The starting design is a 71-residue helical minibinder that lays its second and third helices against a Uma2 family endonuclease from Chromatiaceae. All structures and binding outcomes here are computed, and none is measured.

Target sequence: MAATAERIADTTAPATMPAPAGRAAQPDDQIVLFNHADWSDYERLLEIRGESAIPRLTFIDGALELMTPSWYHESDKKTLARLIEIWALEMDVALGGAGSWTIKSELAEKGAEPDECYLLEPFAQEPCRPDIAIEVVRTSGGLNKLEVYRALEVPEVWFWQQGRLQFYGLEGDQYQRLERSRKLPQLDPALIESCMSASTQTEAIRQLRRALTAAG

Starting binder: MTLEEELDLIEEKAEYAIANAKNEPEVMNALFQGMQEYVKALKKFGQEIGGSFSKFIKKIFDRAEKWLKER

A model of the two together, with the target as the first chain:
């Protein structure tokens, strides 16, 4: 029996490799959104969660969101943070990570926890906000954390979404899209995006280091 | 089953899960699941959560906090 050879004009770029069973089928982030909560409810949940990083808690004007990130969310977060931190090391840029630092104000009735955040200045005194907050976005149904960051005057917010690294800078009381970070102007988002396409986190890091070494 | 009866069942399930939790992550997961079921039940009966959190949600907060104190 001769199998029919398919003559397909395939102009599609190679897709991502098929994920192993089970891993590729893991659900997206789990979100519970709750309206008509008090600030005290938010603070009680923060206390109950303690030092754990999950679920992530967001509070905006009586709306309370609990989010348990998927494996894919956490993997992207970890790979992205590693790439930024290694880039900073290789470029001799002073950068301090503060993780999922809870950033909140009772007066503003807003609180959130970024996927990652960074400070550029030394920790000689206790900072009240990060210089950069980073968000890995996989799900569109959550609260808009930009409202929290704007109210707390976080200078830059970075989004990792759909394979793109996008920068937003606070100007007055509104965020503006930036082609380059003002805080880290030497960081090429295309290089980071390229490295994030690697098949493993270790390969992503290796690719970054090779690119920076060859350039330098 | 009435909304009140469904909320009582959700509370009982959450309290049982908290009482049998082995660590802090399991307590928080039990709380998360109870809140999820609570929101779903309210939507099922066409109800909105009034003012602050309902008494039922605050009861499972109380149970979680008690567990943490007795740890």
């Amino acid at each position: 029996m001769a199998a029919t050879a398919e003559r397909i004009a395939d102009t599609t770029a190679p897709a991502t490799m098929p994920a192993p069973a089970g891993r590729a089928a893991q659900p997206d982030d789990q979100i519970v959104l709750f309206n008509h909560a008090d600030w005290s409810d938010y603070e009680r949940l923060l206390e109950i969660r303690g030092e754990s990083a999950i679920p992530r808690l967001t509070f905006i004007d009586g709306a309370l969101e609990l989010m348990t990130p998927s494996w894919y969310h956490e993997s992207d977060k970890k790979t992205l943070a590693r790439l930024i931190e290694i880039w900073a090391l290789e470029m001799d840029v002073a950068l301090g990570g503060a993780g999922s630092w809870t950033i909140k104000s009772e007066l503003a009735e807003k609180g959130a926890e970024p996927d990652e955040c960074y400070l550029l200045e030394p920790f000689a005194q206790e900072p009240c906000r990060p210089d950069i907050a980073i968000e890995v976005v996989r799900t569109s149904g959550g609260l808009n954390k930009l409202e929290v960051y704007r109210a707390l005057e976080v200078p830059e917010v970075w989004f990792w979404q759909q394979g793109r690294l996008q920068f937003y800078g606070l100007e007055g009381d509104q965020y503006q899209r930036l082609e380059r970070s003002r805080k880290l102007p030497q960081l090429d988002p295309a290089l980071i995006e390229s490295c994030m396409s690697a098949s493993t986190q270790t390969e992503a890091i290796r690719q970054l280091r090779r690119a920076l070494t060859a350039a330098g | 089953m009435t909304l009140e009866e469904e909320l009582d069942l959700i509370e009982e399930k959450a309290e049982y899960a908290i009482a049998n939790a082995k660590n802090e992550p399991e307590v928080m997961n039990a709380l998360f699941q109870g809140m999820q079921e609570y929101v779903k039940a309210l939507k099922k009966f066409g109800q909105e959560i009034g003012g602050s959190f309902s008494k039922f949600i605050k009861k499972i907060f109380d149970r979680a906090e008690k567990w943490l104190k007795e740890r």

The binder's Tyr38, Val39, Phe53 and Ile57 gather around target Phe34, while its Phe32, Met35 and Gln36 cover target Val32 and Leu66, all on strands. Binder Phe61 rests against a target helix bearing Arg44, Leu45 and Ile48. Salt bridges join binder Lys58 to target Asp41, and binder Asp62 and Glu65 to target Arg44. Each round edits the working design, the best so far, and is judged against it.

What happens with tryptophan in place of both Phe32 and Phe53, and methionine in place of Gln36?

Predicted binding is far weaker, and the edits are dropped. The binder sits differently: position 32 leaves the target's strands for Arg44 and Leu45, and position 53 leaves target Phe34. The larger rings may not fit the original sites.

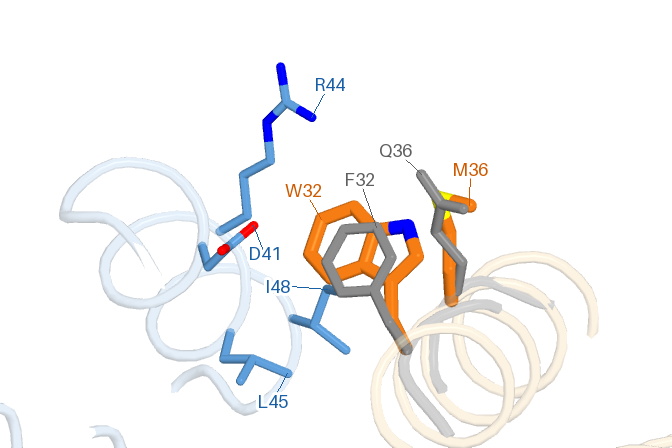
Trp32 and Met36 with target Arg44, Leu45 and Ile48; old side chains are gray, new ones orange and target residues blue. Dashes in these pictures mark polar contacts in a single prediction; a bond that most other predictions lack is treated as absent in the text.

How about tryptophan in place of Tyr38 and isoleucine in place of Phe61?

The modelled interface improves, and both edits enter the working design. Trp38 keeps the contact with target Phe34, perhaps covering it better. Ile61 holds target Arg44 and Leu45 but releases Ile48, while binder Met35 now reaches target Leu45. Either edit could be responsible.

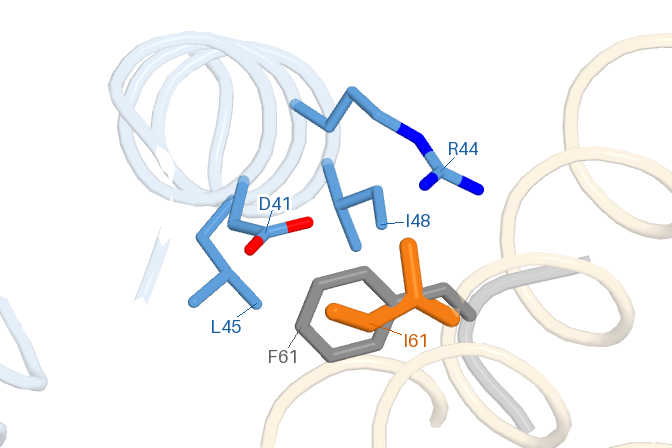
Isoleucine in place of Phe61, with target Arg44, Leu45 and Ile48.

What follows from glutamate in place of Val27, phenylalanine in place of Ile49 and arginine in place of Leu68?

The modelled interface deteriorates sharply. In a different pose, Arg68 hydrogen-bonds to the backbone of target Leu33, and Phe49 meets target Arg49 and Ser52. Both new charges replace nonpolar neighbours of target Ile48, which probably suits them poorly.

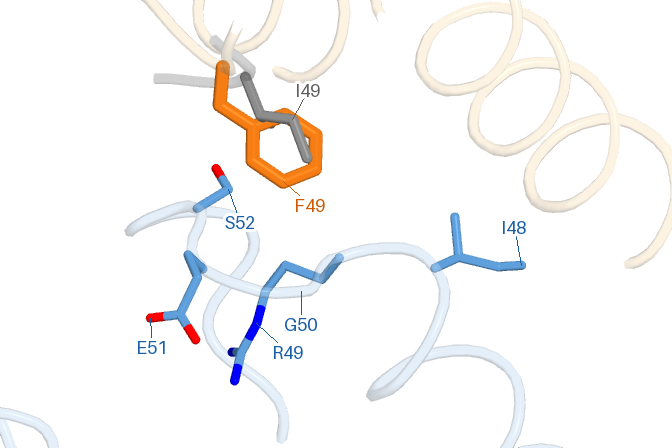
Phenylalanine in place of Ile49, with target Arg49 and Ser52.

And tryptophan in place of Met35, glutamine in place of Ile61 and tyrosine in place of Glu65?

Predicted binding becomes much weaker. The binder reorients, position 35 loses target Phe34, position 61 leaves the target helix, and position 65 loses its salt bridge to target Arg44. Nonpolar packing and charge pairing seem to suffer together.

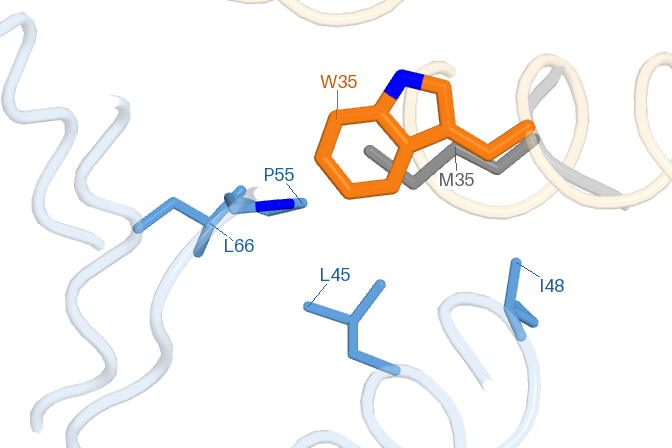
Tryptophan in place of Met35, with target Leu45, Pro55 and Leu66.

What do leucine in place of Lys43 and glutamine in place of Ile49 do?

They leave predicted binding far weaker, with a changed pose. Position 43 has no lasting target contact either way, and Ile49 only grazes target Leu33, so the old contacts do not explain the loss.

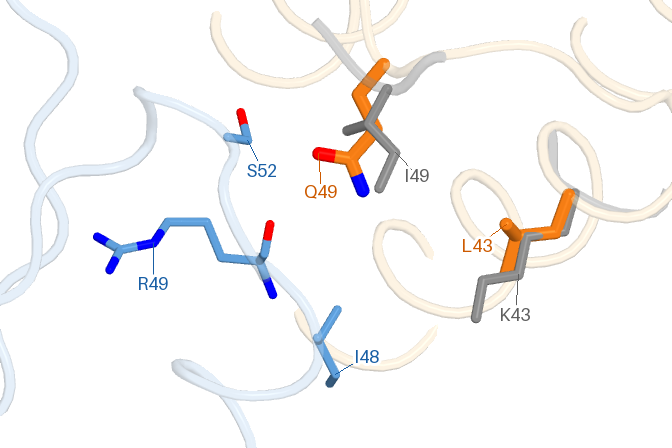
Binder Leu43 and Gln49, with target Ile48, Arg49 and Ser52.

What about valine in place of Trp38 and isoleucine in place of Lys43?

The modelled interface deteriorates greatly. Valine falls short of target Phe34, which tryptophan reaches, and position 43 stays out of contact. The missing ring is the likelier cause, though the edits are not separated.

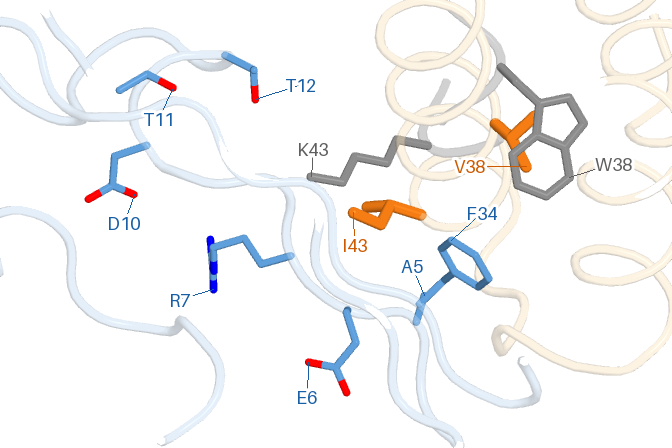
Binder Val38 and Ile43, with target Phe34 and residues including Arg7 and Asp10.

How does the design fare with threonine in place of Met35 and phenylalanine in place of Ile49?

Its predicted binding is much weaker. Methionine spans target Phe34, Leu45 and Leu66, whereas the short, polar threonine meets only Val32. Phe49 gains packing against target Leu33 and Phe34, apparently without making up the difference.

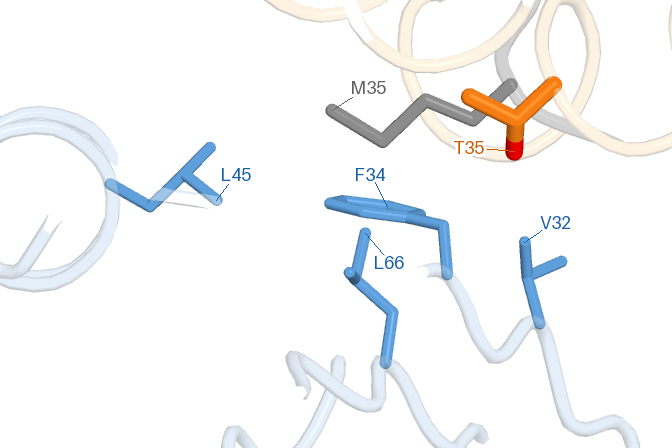
Threonine in place of Met35, with target Val32, Phe34, Leu45 and Leu66.

What comes of histidine in place of both Phe32 and Lys58, with glutamine in place of Ile49?

Predicted binding is weaker, despite new hydrogen bonds from His32 to target Thr68 and from Gln49 to the target backbone. Position 58 trades salt bridges with target Asp38 and Asp41 for a hydrogen bond to Asp41. Some packing against target Leu45 and Ile48 also goes, which may outweigh the polar gains.

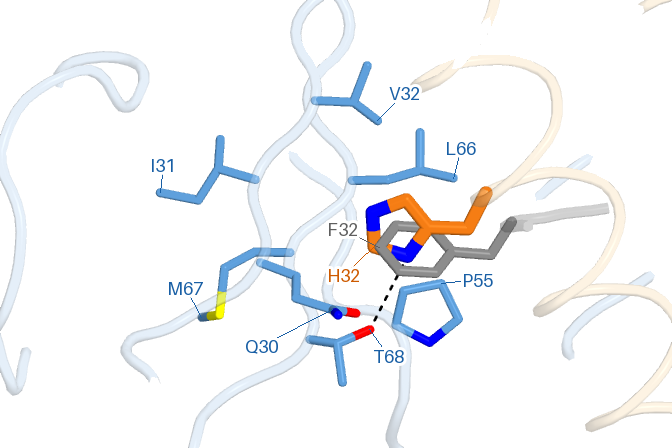
Histidine in place of Phe32, with target Gln30, Val32 and Thr68.

What if a round puts tyrosine in place of Met28, leucine in place of Trp38, arginine in place of Val39 and glycine in place of Lys43?

The modelled interface deteriorates severely, and the binder cannot be placed reliably. Two side chains that cover target Phe34 change at once, and glycine may loosen the binder's helix, but the cause is uncertain.

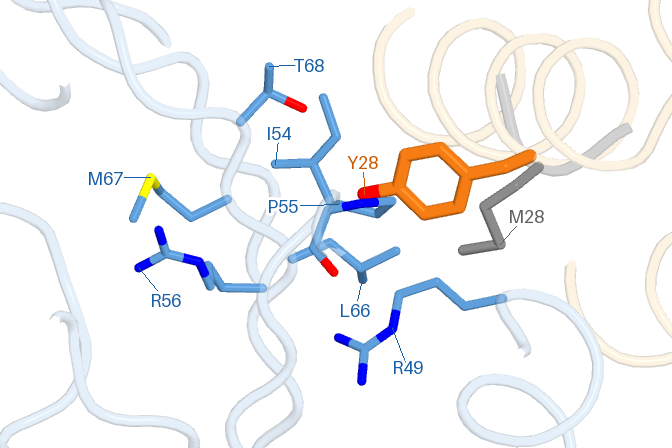
Tyrosine in place of Met28, in an overlay with target Arg49 and Pro55.

What about asparagine in place of Phe32, lysine in place of Ile49, and leucine in place of both Phe53 and Ile57?

Much weaker binding is predicted. Asn32 exchanges broad packing for a hydrogen bond to target Thr68. Both leucines still touch target Phe34, but the pose shifts and binder Val39 loses that ring, suggesting a poorer fit around it.

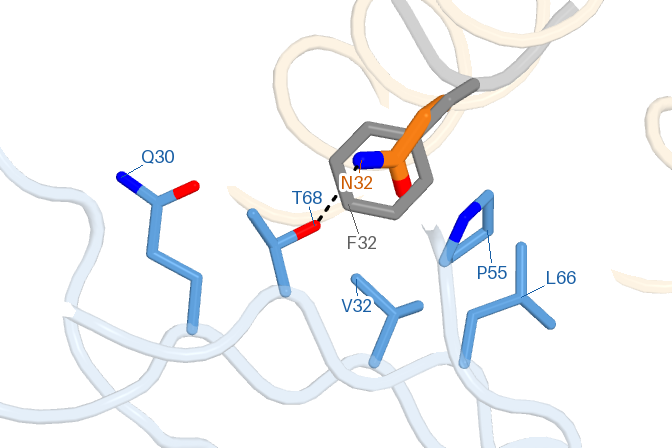
Asparagine in place of Phe32, with target Val32, Leu66 and Thr68.

How do glycine in place of Lys43, threonine in place of Ser54 and alanine in place of Leu68 fare?

The modelled interface deteriorates. The binder adopts another pose, with Thr54 against target Ile54. Alanine lacks leucine's contact with target Ile48, plausibly removing an anchor.

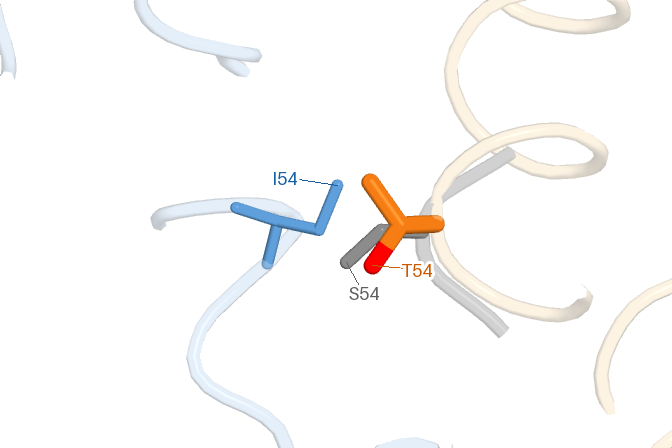
Threonine in place of Ser54, with target Ile54.

And isoleucine in place of Met35, with serine in place of Gln36?

Predicted binding is far weaker, and no dependable pose emerges. Branched isoleucine may lack methionine's flexible reach, and serine may be too short for glutamine's contacts with target Gln30 and Val32.

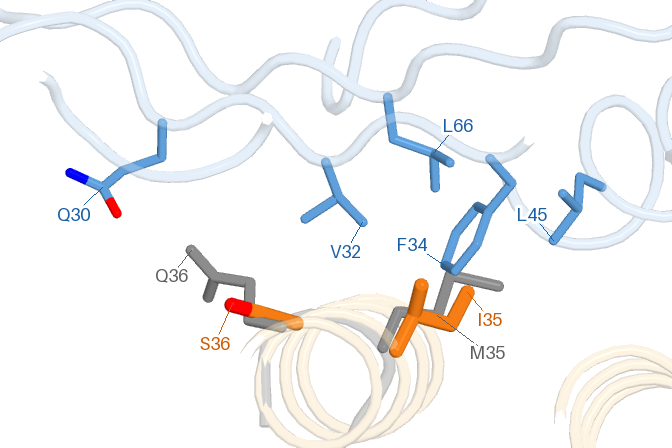
Binder Ile35 and Ser36, in an overlay with target Gln30, Val32 and Phe34.

What results from glutamine in place of both Met28 and Ile61, plus threonine in place of Lys43?

The modelled interface deteriorates badly, leaving the binder's position uncertain. In the working design, Met28 touches target Ile48 and Pro55, and Ile61 touches target Leu45. Polar amides probably suit these greasy surfaces poorly.

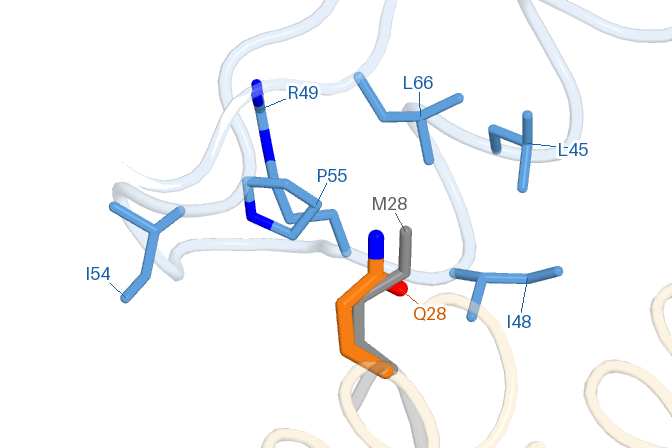
Glutamine in place of Met28, in an overlay with target Ile48, Arg49 and Pro55.

What happens with phenylalanine in place of both Met28 and Gln36, glutamate in place of Ile49 and valine in place of Ile57?

Predicted binding is about the same, so the working design stands. Phe28 keeps methionine's contacts and adds target Leu45 and Leu66, but the pose shifts and binder Met35 loses target Phe34 and Leu45. Gains and losses may cancel.

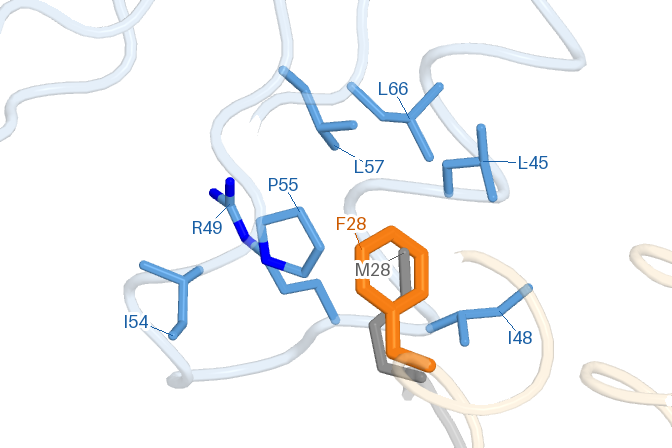
Phenylalanine in place of Met28, with target Leu45, Pro55 and Leu66.

How about serine in place of Gly50, alanine in place of Ser52 and aspartate in place of Phe53?

Predicted binding is stronger, and all three edits carry forward. Asp53 stays against target Phe34 and hydrogen-bonds to His36, while the other two make no lasting contact. The binder shifts, bringing its Phe56 onto target Phe34 and its Ile57 and Ile61 onto target Asp41. This reseating may supply the benefit.

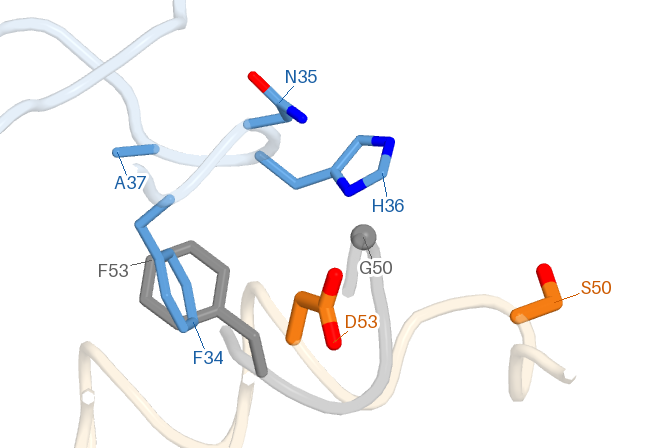
Binder Asp53 and Ser50, with target Phe34, Asn35 and His36.

What do serine in place of Phe32 and aspartate in place of Glu65 bring?

Predicted binding is essentially unchanged, and neither edit is kept. Ser32 merely brushes target Val32 and Leu66, Asp65 retains the salt bridge to target Arg44, and binder Ser54 gains a hydrogen bond to the backbone of target His36. The ring at position 32 appears dispensable here.

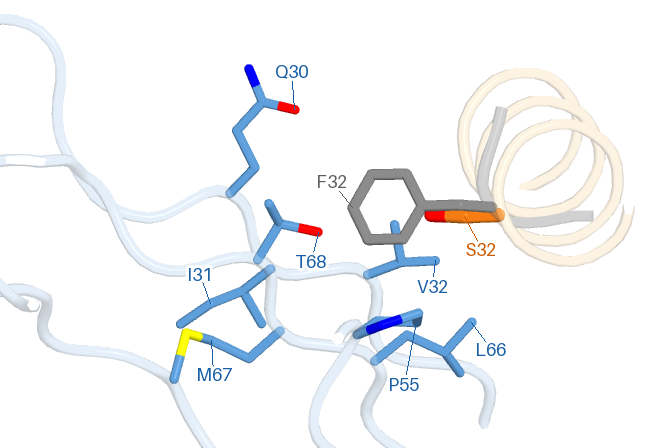
Serine in place of Phe32, with target Val32 and Leu66.

What follows from arginine in place of Glu24, glutamine in place of Phe32, histidine in place of Lys58 and valine in place of Leu68?

The modelled interface improves, and the working design takes all four. Unlike glutamate, Arg24 hydrogen-bonds to the backbone of target Glu47 and Ile48. Gln32 keeps target Leu66 while bonding to Thr68 and the Gln30 backbone. His58 swaps salt bridges for a hydrogen bond to target Asp41, and Val68 still touches target Ile48. The bond to target His36 passes from binder Asp53 to Ser54. The added hydrogen bonds plausibly help, though no edit is isolated.

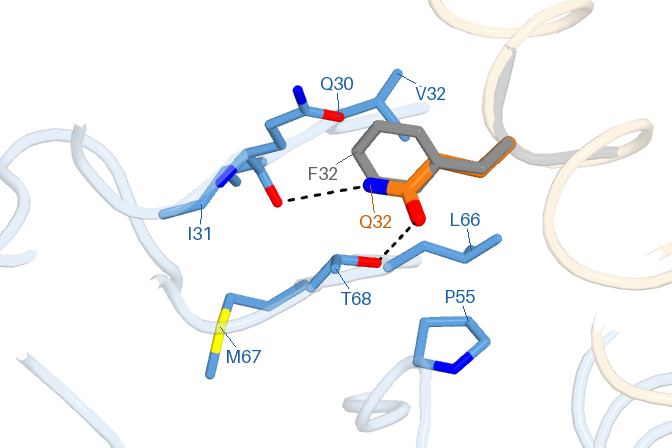
Glutamine in place of Phe32, with target Gln30, Leu66 and Thr68.

What about arginine in place of Glu4 and valine in place of Leu42?

Predicted binding holds about level, and the edits are left behind. Neither position steadily touches the target before or after.

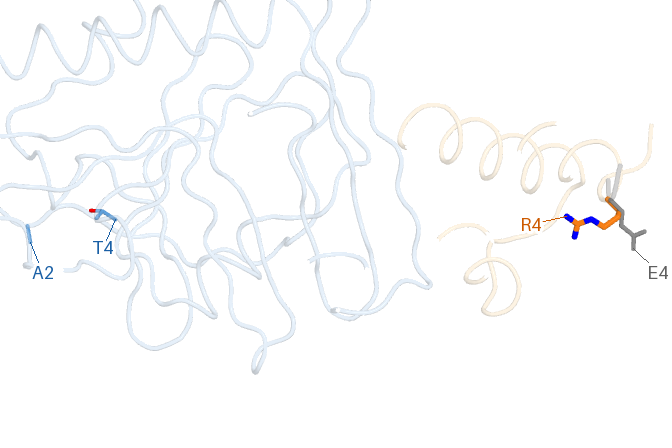
Arginine in place of Glu4, with target Ala2 and Thr4.

The best design combines the edits of rounds two, fifteen and seventeen, with a confidently modelled interface and far stronger predicted binding than the start.

Final binder: MTLEEELDLIEEKAEYAIANAKNRPEVMNALQQGMQEWVKALKKFGQEISGADSKFIHKIIDRAEKWVKER

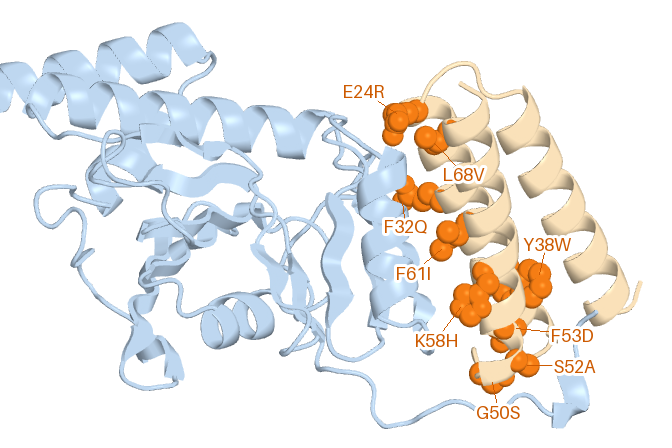
The final complex, with the target pale blue, the binder pale orange and side chains that differ from the start as orange spheres.

What does this target want from a binder?

The predictions favor a nonpolar centre: binder Trp38, Ile49 and Ile57 around target Phe34, flexible Met35 across target Val32, Phe34 and Leu66, and hydrophobic binder residues at 28, 61 and 68 against the helix bearing target Leu45 and Ile48. Around that centre they favor polar partners: binder Arg24 and Gln32 reaching the target backbone, a hydrogen-bond donor at 58 for target Asp41, and acids at 62 and 65 for target Arg44.

They disfavor replacing binder Met35, putting aliphatic residues at 38 or glutamine at 61, and enlarging both 32 and 53 to tryptophan. Every round altering binder Lys43 also loses ground, although that residue has no lasting target contact. Because edits always come in groups, these are patterns across rounds, and single effects remain inferred.